# Fitting a minibinder to a Knr4/Smi1-like domain

A cysteine sat on one helix of our site, with small hydrophobic residues beside it and glutamates close by. It belonged to our target, a Knr4/Smi1-like domain-containing protein from Roseibacillus persicicus, and facing it was a helical minibinder of 93 residues.

The target sequence: MPEVPEDMGIELAEFGTYPKEVLEKLNLPEQDLRILREVGFPTESAPFLSFSHNVGEALILFSELNPGAGDEFECYKYFGHNGTGDPICIDERDGSIVSLDHESGMTRRLYNSSLTQFAETLCLLAEAMHGGTNLDFMNELLKIDEPAAGETAIWATEHSQVI

The starting binder: SEEVEELFYNALVLMLLFIYIANKLEEAGEEELLERAERKFARKLIRVIERLIPIITDPEDREEAEEILEEAEEEPTPAVLFRAIRRVKRIAQ

Structure prediction before any mutation:
């Protein structure tokens, strides 16, 4: 685990971790599980994203939280929601991070191909917001995660809300 | 290599922590503490690149990685250094 600057007055507990028994049920590559296990995930991040840490909700099957959902939703673990209120889920079929568009019948929309690439994209957005450079966000995202950089992808719209 | 992936994991964790800390310091109006955090995290990320470069065995690739670090050090912020780390990681793979 990398060193945390203790003189900043912030503890890792505020970062939001997940119960061990929940993480043990996830079907993800070790690289992705390690992030969730050792660091967790922030409770909020630009652009208006929220990540649940509520016991009995976070990383629980979407269909368990929404019993009326059909069998096609049994591959999704609930992760949080975006600024329009759509669930953000981990798709355990391929490890991708997706939204379920509640206004279109829970249509699947890709954020990123993996949790690690999703975290890299949040870091890229932070660079665009704080770095003061002429960053071409979508071009850099293409280098991180080609499927996430499509012109109809969620990031194509959402990055413009904060940059 | 496993060593490259471990170093990148460290950089990712540092950057996620920096994002969280920076957001809290900005909300609190703590500009001086934010600048100090920026410098501290940038130095930690530089050390990651410095450990990545020796892993690169091809001399031309290593020289390219060193040039990336030099460019990043002209304006060494955590975001700039993390981008440099991503570029060097691609060379090291």
């Amino acid at each position: 685990m990398p060193e945390v600057p203790e003189d900043m007055g912030i503890e890792l507990a505020e970062f939001g971790t997940y119960p061990k028994e929940v993480l043990e049920k996830l079907n993800l590559p070790e690289q992705d599980l390690r992030i969730l296990r050792e660091v967790g995930f922030p409770t909020e991040s630009a652009p208006f994203l929220s990540f649940s840490h509520n016991v009995g909700e976070a990383l629980i099957l979407f269909s368990e939280l929404n019993p009326g959902a059909g069998d096609e939703f049994e591959c999704y673990k609930y992760f949080g929601h975006n600024g329009t209120g759509d669930p953000i889920c981990i798709d355990e079929r391929d490890g991708s991070i997706v939204s379920l568009d509640h206004e279109s019948g829970m249509t699947r929309r890709l954020y990123n191909s993996s949790l690690t690439q999703f975290a890299e994209t949040l870091c890229l957005l932070a660079e665009a917001m704080h770095g003061g450079t002429n960053l071409d966000f979508m071009n850099e995202l293409l280098k991180i995660d080609e499927p996430a950089a499509g012109e109809t992808a969620i990031w194509a719209t959402e990055h413009s809300q904060v940059i | 290599s496993e060593e490259v992936e471990e170093l990148f994991y460290n950089a990712l964790v540092l950057m996620l922590l920096f994002i969280y800390i920076a957001n809290k310091l900005e909300e609190a109006g703590e500009e001086e503490l934010l600048e100090r955090a920026e410098r501290k995290f940038a130095r930690k990320l530089i050390r990651v690149i410095e450990r990545l470069i020796p892993i690169i065995t091809d001399p031309e690739d290593r020289e390219e990685a060193e040039e990336i670090l030099e460019e990043a050090e002209e304006e060494p912020t955590p975001a700039v250094l993390f981008r440099a780390i991503r570029r060097v990681k691609r060379i090291a793979q």

All the structures and changes in binding here came from prediction, and none from experiment.

At the outset, the binder's first helix lay across the cysteine, C123, and reached the target's N-terminal loop. Its second helix met that loop too, while its fourth faced the target's C123, E127 and E140. Each mutant was built on, and compared with, the best design so far, which we will call the parent sequence.

## 1. L16Q

L16Q was a far poorer predicted binder. In the binder's first helix, L16 had rested against the target's A119 and C123, but with glutamine the complex could not be modelled reliably. A polar amide probably cost too much to bury on that nonpolar surface.

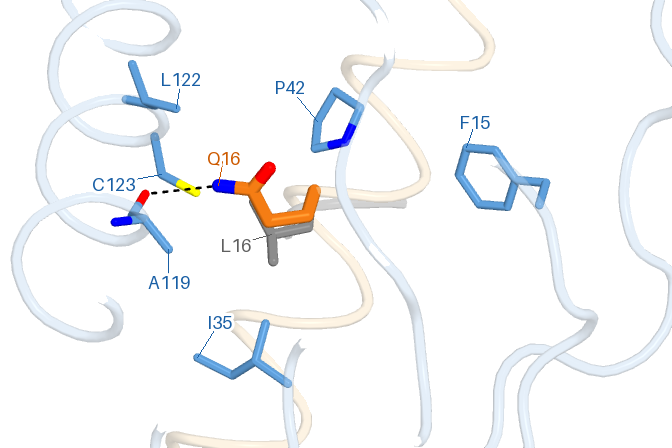
L16Q is shown near target A119 and C123, with the old side chain gray, the new one orange and target residues blue. In every panel, a dashed line is a polar contact in that particular model; a bond that most other predictions lack is treated as absent in the text.

## 2. F82W

With F82W we got a far better predicted binder. Phenylalanine, in the fourth helix, had contacted the target's C123, and tryptophan extended to E127 as well. The larger ring presumably covered more of that target helix, outweighing a lost contact between binder Y9 and target I35. This mutant became the parent sequence.

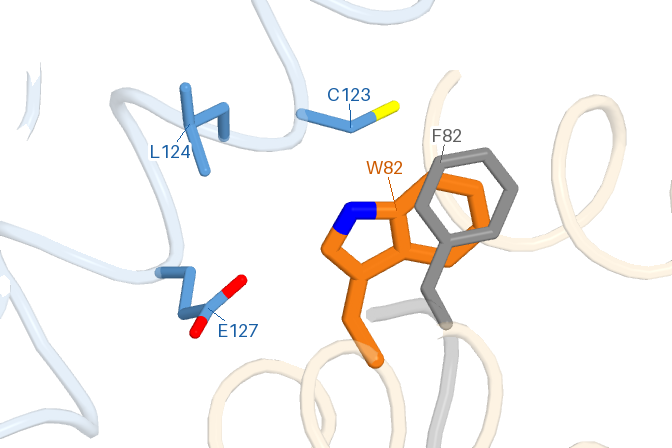
F82W is shown with target C123, L124 and E127.

## 3. R83M

Next door, R83M made a far poorer predicted binder. Both side chains lay against the target's E127, so the contacts alone did not explain the drop. The likely loss was arginine's positive charge, which suited an acidic neighborhood even without a salt bridge.

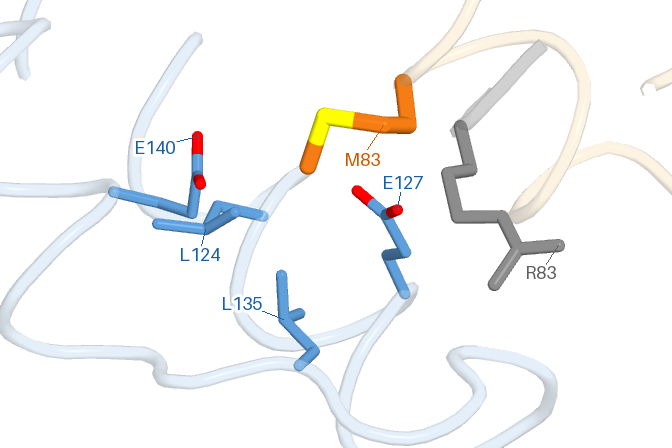
R83M is shown with target L124, E127 and E140.

## 4. L12I

The L12I mutant was a better predicted binder. Leucine, in the first helix, had pressed against target A119 and E120, whereas isoleucine only grazed them, along with T116 and C123. Elsewhere, binder R86 gained contact with target L124 and E140, while binder I19 eased away from C123 and A126. The new branching may have let the helices settle differently, though the contacts gave no clear reason. We carried L12I forward.

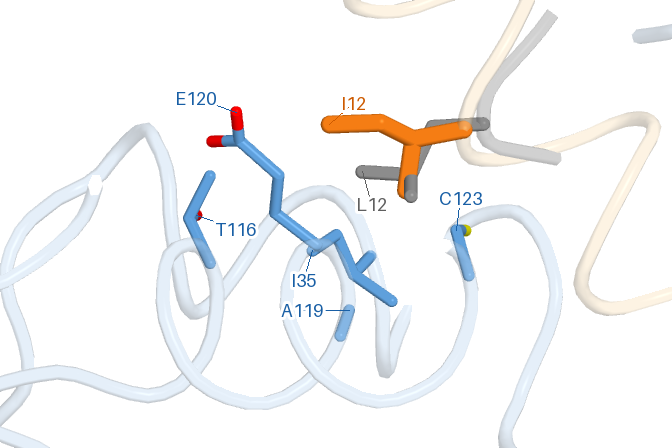
L12I is shown with target T116, A119, E120 and C123.

## 5. Y20P

Y20P was neither a better nor a poorer predicted binder. Farther along the first helix, tyrosine had hydrogen-bonded to the backbone of target E14 and F15 and leaned on those residues, P42 and T43. Proline kept only nonbonded contact with E14 and P42. Although proline usually strains a helix, new contacts from binder N10, L17 and I19 may have offset the losses. The parent sequence stayed.

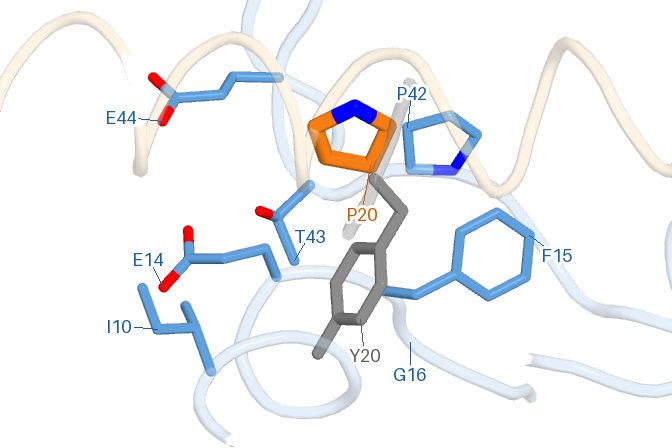
Y20P is shown with target E14, F15, P42 and T43.

## 6. Y20K

Y20K, too, was a comparable predicted binder to the parent sequence, and was not kept. Lysine hydrogen-bonded to the backbone of target F15 and V39, and its chain ran along F15, F41 and P42. With such different residues doing equally well, the tyrosine ring appeared dispensable.

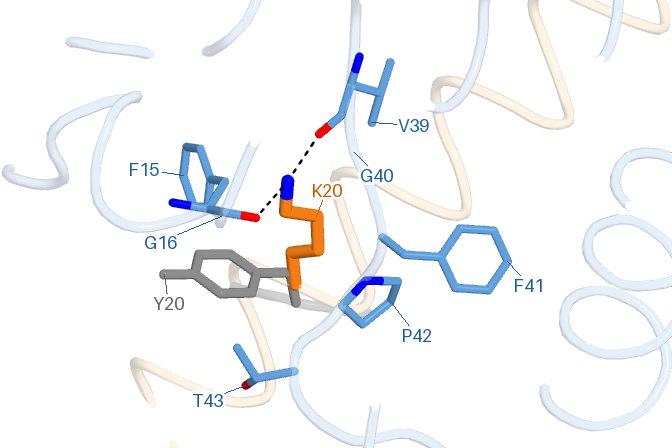
Y20K is shown with target F15, V39, F41 and P42.

## 7. N10S and I19L

Together, N10S and I19L gave a far poorer predicted binder. Both lay in the first helix, where neither residue at position 10 engaged the target consistently. I19 had brushed target P42, E44, S45, L122 and A126, and leucine brushed only the latter two. Leucine may have fitted less well, or serine may have weakened the helix, but we could not separate the effects.

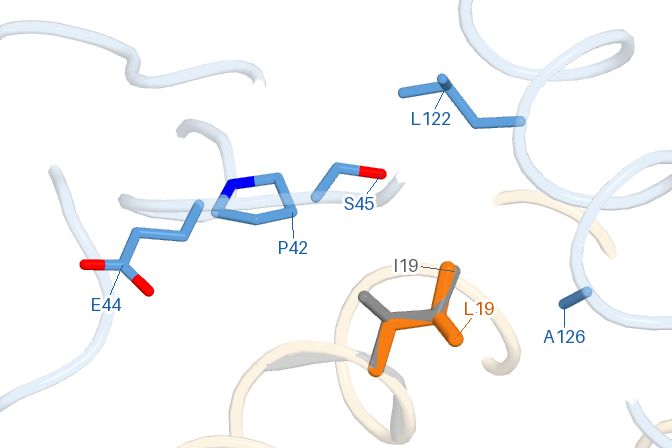
I19L is shown with target P42, E44, S45, L122 and A126.

## 8. L16F and R36L

The mutant carrying L16F and R36L was a much poorer predicted binder. Leucine at position 16 had contacted target P42 and A119, and phenylalanine added F15, V39, F41, L122 and C123. Yet binder Y9 lost its hydrogen bond to target E38, and binder R90 its salt bridge to E140. The ring may have wedged the partners apart. Position 36, in the second helix, had no lasting target contact either way, but that mutation could also have contributed.

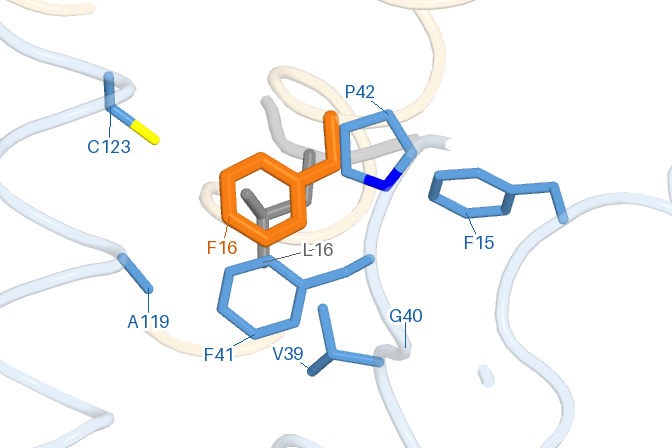
L16F is shown with target F15, V39, F41, P42, A119 and C123.

## 9. I12V and L14A

Shortening two first-helix side chains, with I12V and L14A, produced a poorer predicted binder. Valine still skimmed target A119 and C123 but fell short of T116 and E120, while alanine gave up leucine's contact with target P2. Either loss of nonpolar surface could have been responsible.

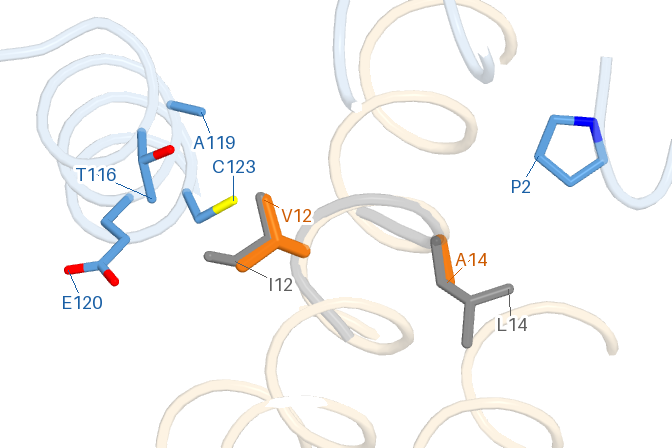
I12V and L14A are shown with target P2, T116, A119, E120 and C123.

## 10. L25I

L25I left us with about as good a predicted binder as before. Late in the first helix, leucine had just reached target M8, and isoleucine settled against target I10 instead. Trading one peripheral hydrophobic contact for another seemed to matter little, and we kept leucine.

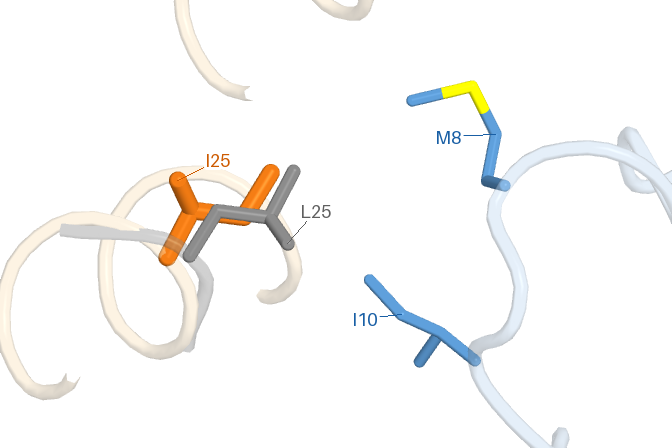
L25I is shown with target M8 and I10.

## 11. V13Y

V13Y was a poorer predicted binder. In the first helix, valine had nestled against target P2 and V39, and tyrosine retained only V39. Binder Y9 and Y20 also lost their hydrogen bonds to target E38 and E14, respectively. The ring was probably too bulky here and shifted its neighbors.

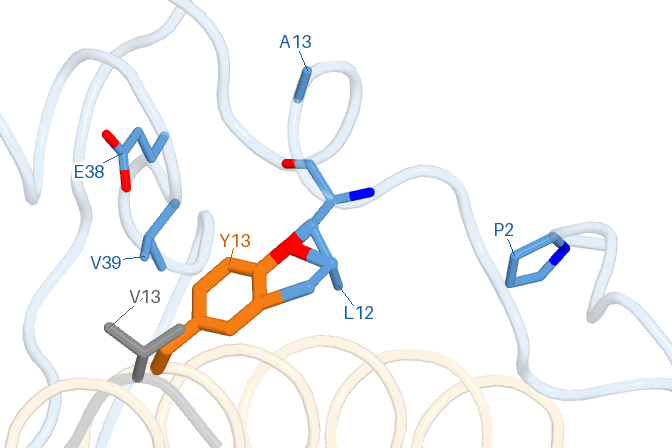
V13Y is shown with target P2, E38 and V39.

## 12. M15L

A far poorer predicted binder came from M15L. Both first-helix side chains touched target C123, but in the mutant, binder Y9 lost its hydrogen bond to E38, while binder I12 and W82 gained contact with E120. Flexible, unbranched methionine may have fitted over the cysteine in a way that leucine could not.

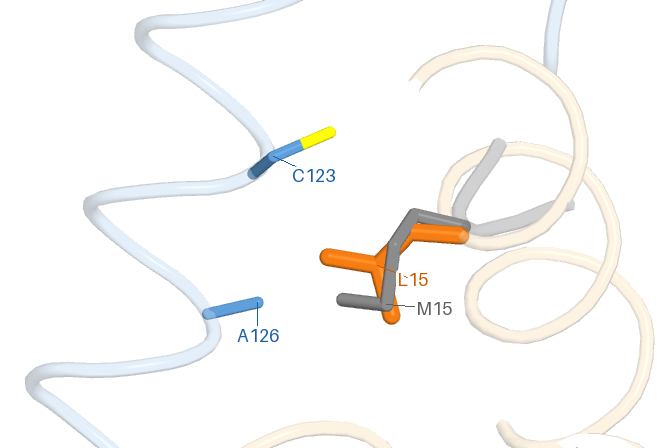
M15L is shown with target C123 and A126.

## 13. L16A

L16A proved a far poorer predicted binder. Leucine's contacts with target P42 and A119 gave way to a complex with no dependable placement of the binder. Alanine presumably left a hollow. Taken with the glutamine result, this suggested that position 16 needed both bulk and hydrophobicity.

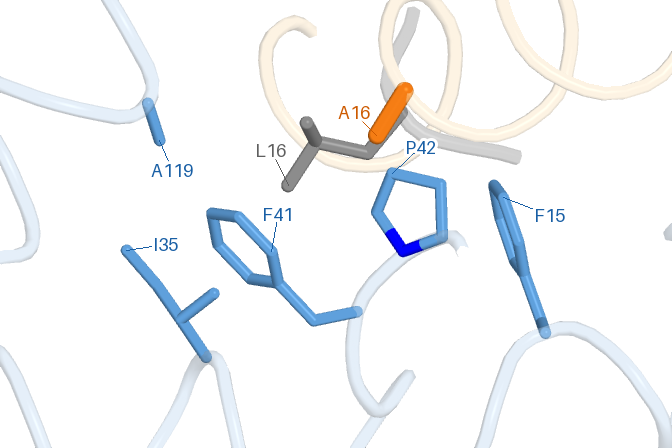
L16A is shown with target F15, F41, P42 and A119.

## 14. Y20G and N23R

Combining Y20G with N23R yielded a better predicted binder. Glycine gave up tyrosine's hydrogen bonds and only skirted target P42 and E44. One turn along the helix, asparagine had hydrogen-bonded to the backbone of target E44, and arginine now lay against that residue and formed a salt bridge with it. Binder I19 also closed in on target S45, L122 and A126. Charge pairing and extra room may both have helped, but neither mutation was tried alone. Both entered the parent sequence.

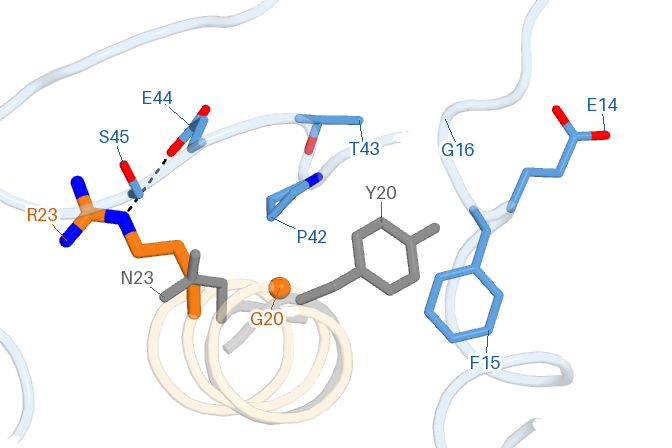
Y20G and N23R are shown with target E14, F15, P42, T43, E44 and S45.

## 15. K24R and R86E

K24R with R86E was a far poorer predicted binder. In the first helix, position 24 traded a hydrogen bond to target T43 for a salt bridge with E14. In the fourth, R86 had rested on target L124 and formed salt bridges with E127 and E140, whereas glutamate put a negative charge beside those acids. Repulsion was the likelier cause, although the pairing left that unproven.

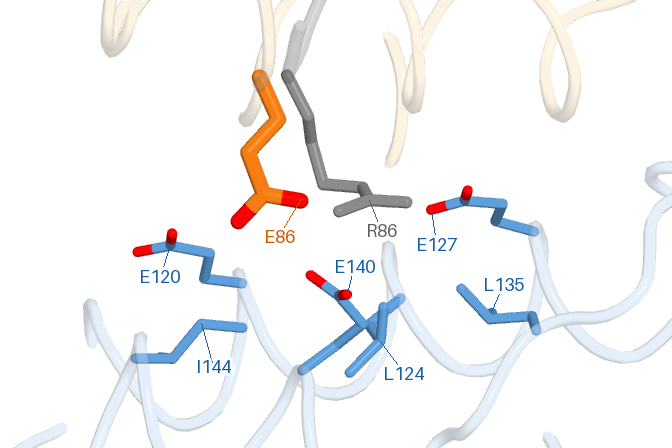
R86E is shown with target L124, E127 and E140.

## 16. L14F

L14F was much the same as the parent sequence as a predicted binder. Leucine and phenylalanine alike made only glancing contact with target E3, so the ring apparently found nothing more to cover from this edge of the first helix. We kept leucine.

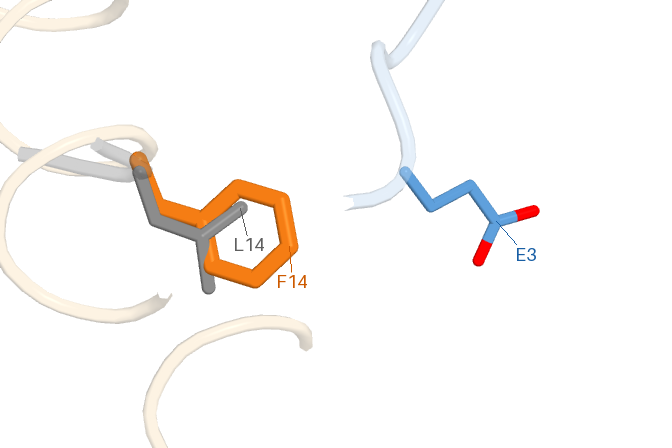
L14F is shown with target E3.

## What this target wanted

The best design was mutant 14, which carried L12I, Y20G, N23R and F82W. It was a far better predicted binder than the start, with a confidently modelled interface.

Its sequence: SEEVEELFYNAIVLMLLFIGIARKLEEAGEEELLERAERKFARKLIRVIERLIPIITDPEDREEAEEILEEAEEEPTPAVLWRAIRRVKRIAQ

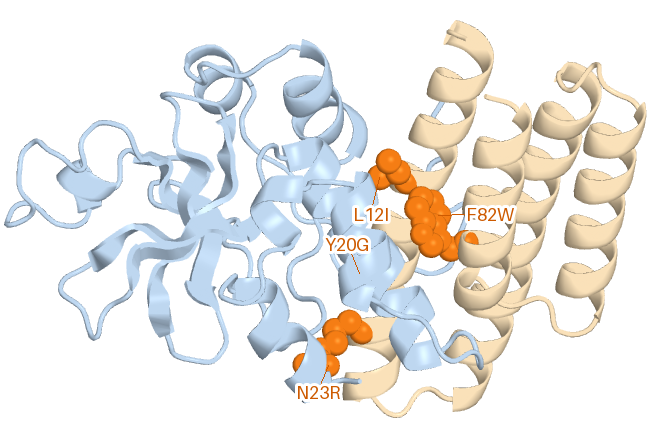
The whole final complex is shown with the target pale blue, the binder pale orange and the side chains that differ from the start as orange spheres.

The predictions favored a snug hydrophobic core on the binder's first helix. That meant leucine at 16 against target F41, P42 and A119, methionine at 15 over C123, isoleucine at 12 beside A119, and compact valine at 13 against P2 and V39. On the fourth helix, they favored a large aromatic, W82, spanning target C123 and E127.

Around that core, they favored positive charge facing the target's acids: binder R83 and R86 near E127 and E140, and R23, in company with G20, at E44. Binder Y9's hydrogen bond to target E38 also looked worth preserving, since it vanished in several poorer predicted binders.

Binder positions 14, 20 and 25 tolerated some variety. The predictions argued against a polar or tiny residue at 16, leucine at 15, a bulky ring at 13 and methionine in place of R83. Less certainly, because each came with a second mutation, they argued against an aromatic at 16, leucine at 19 and an acid at 86.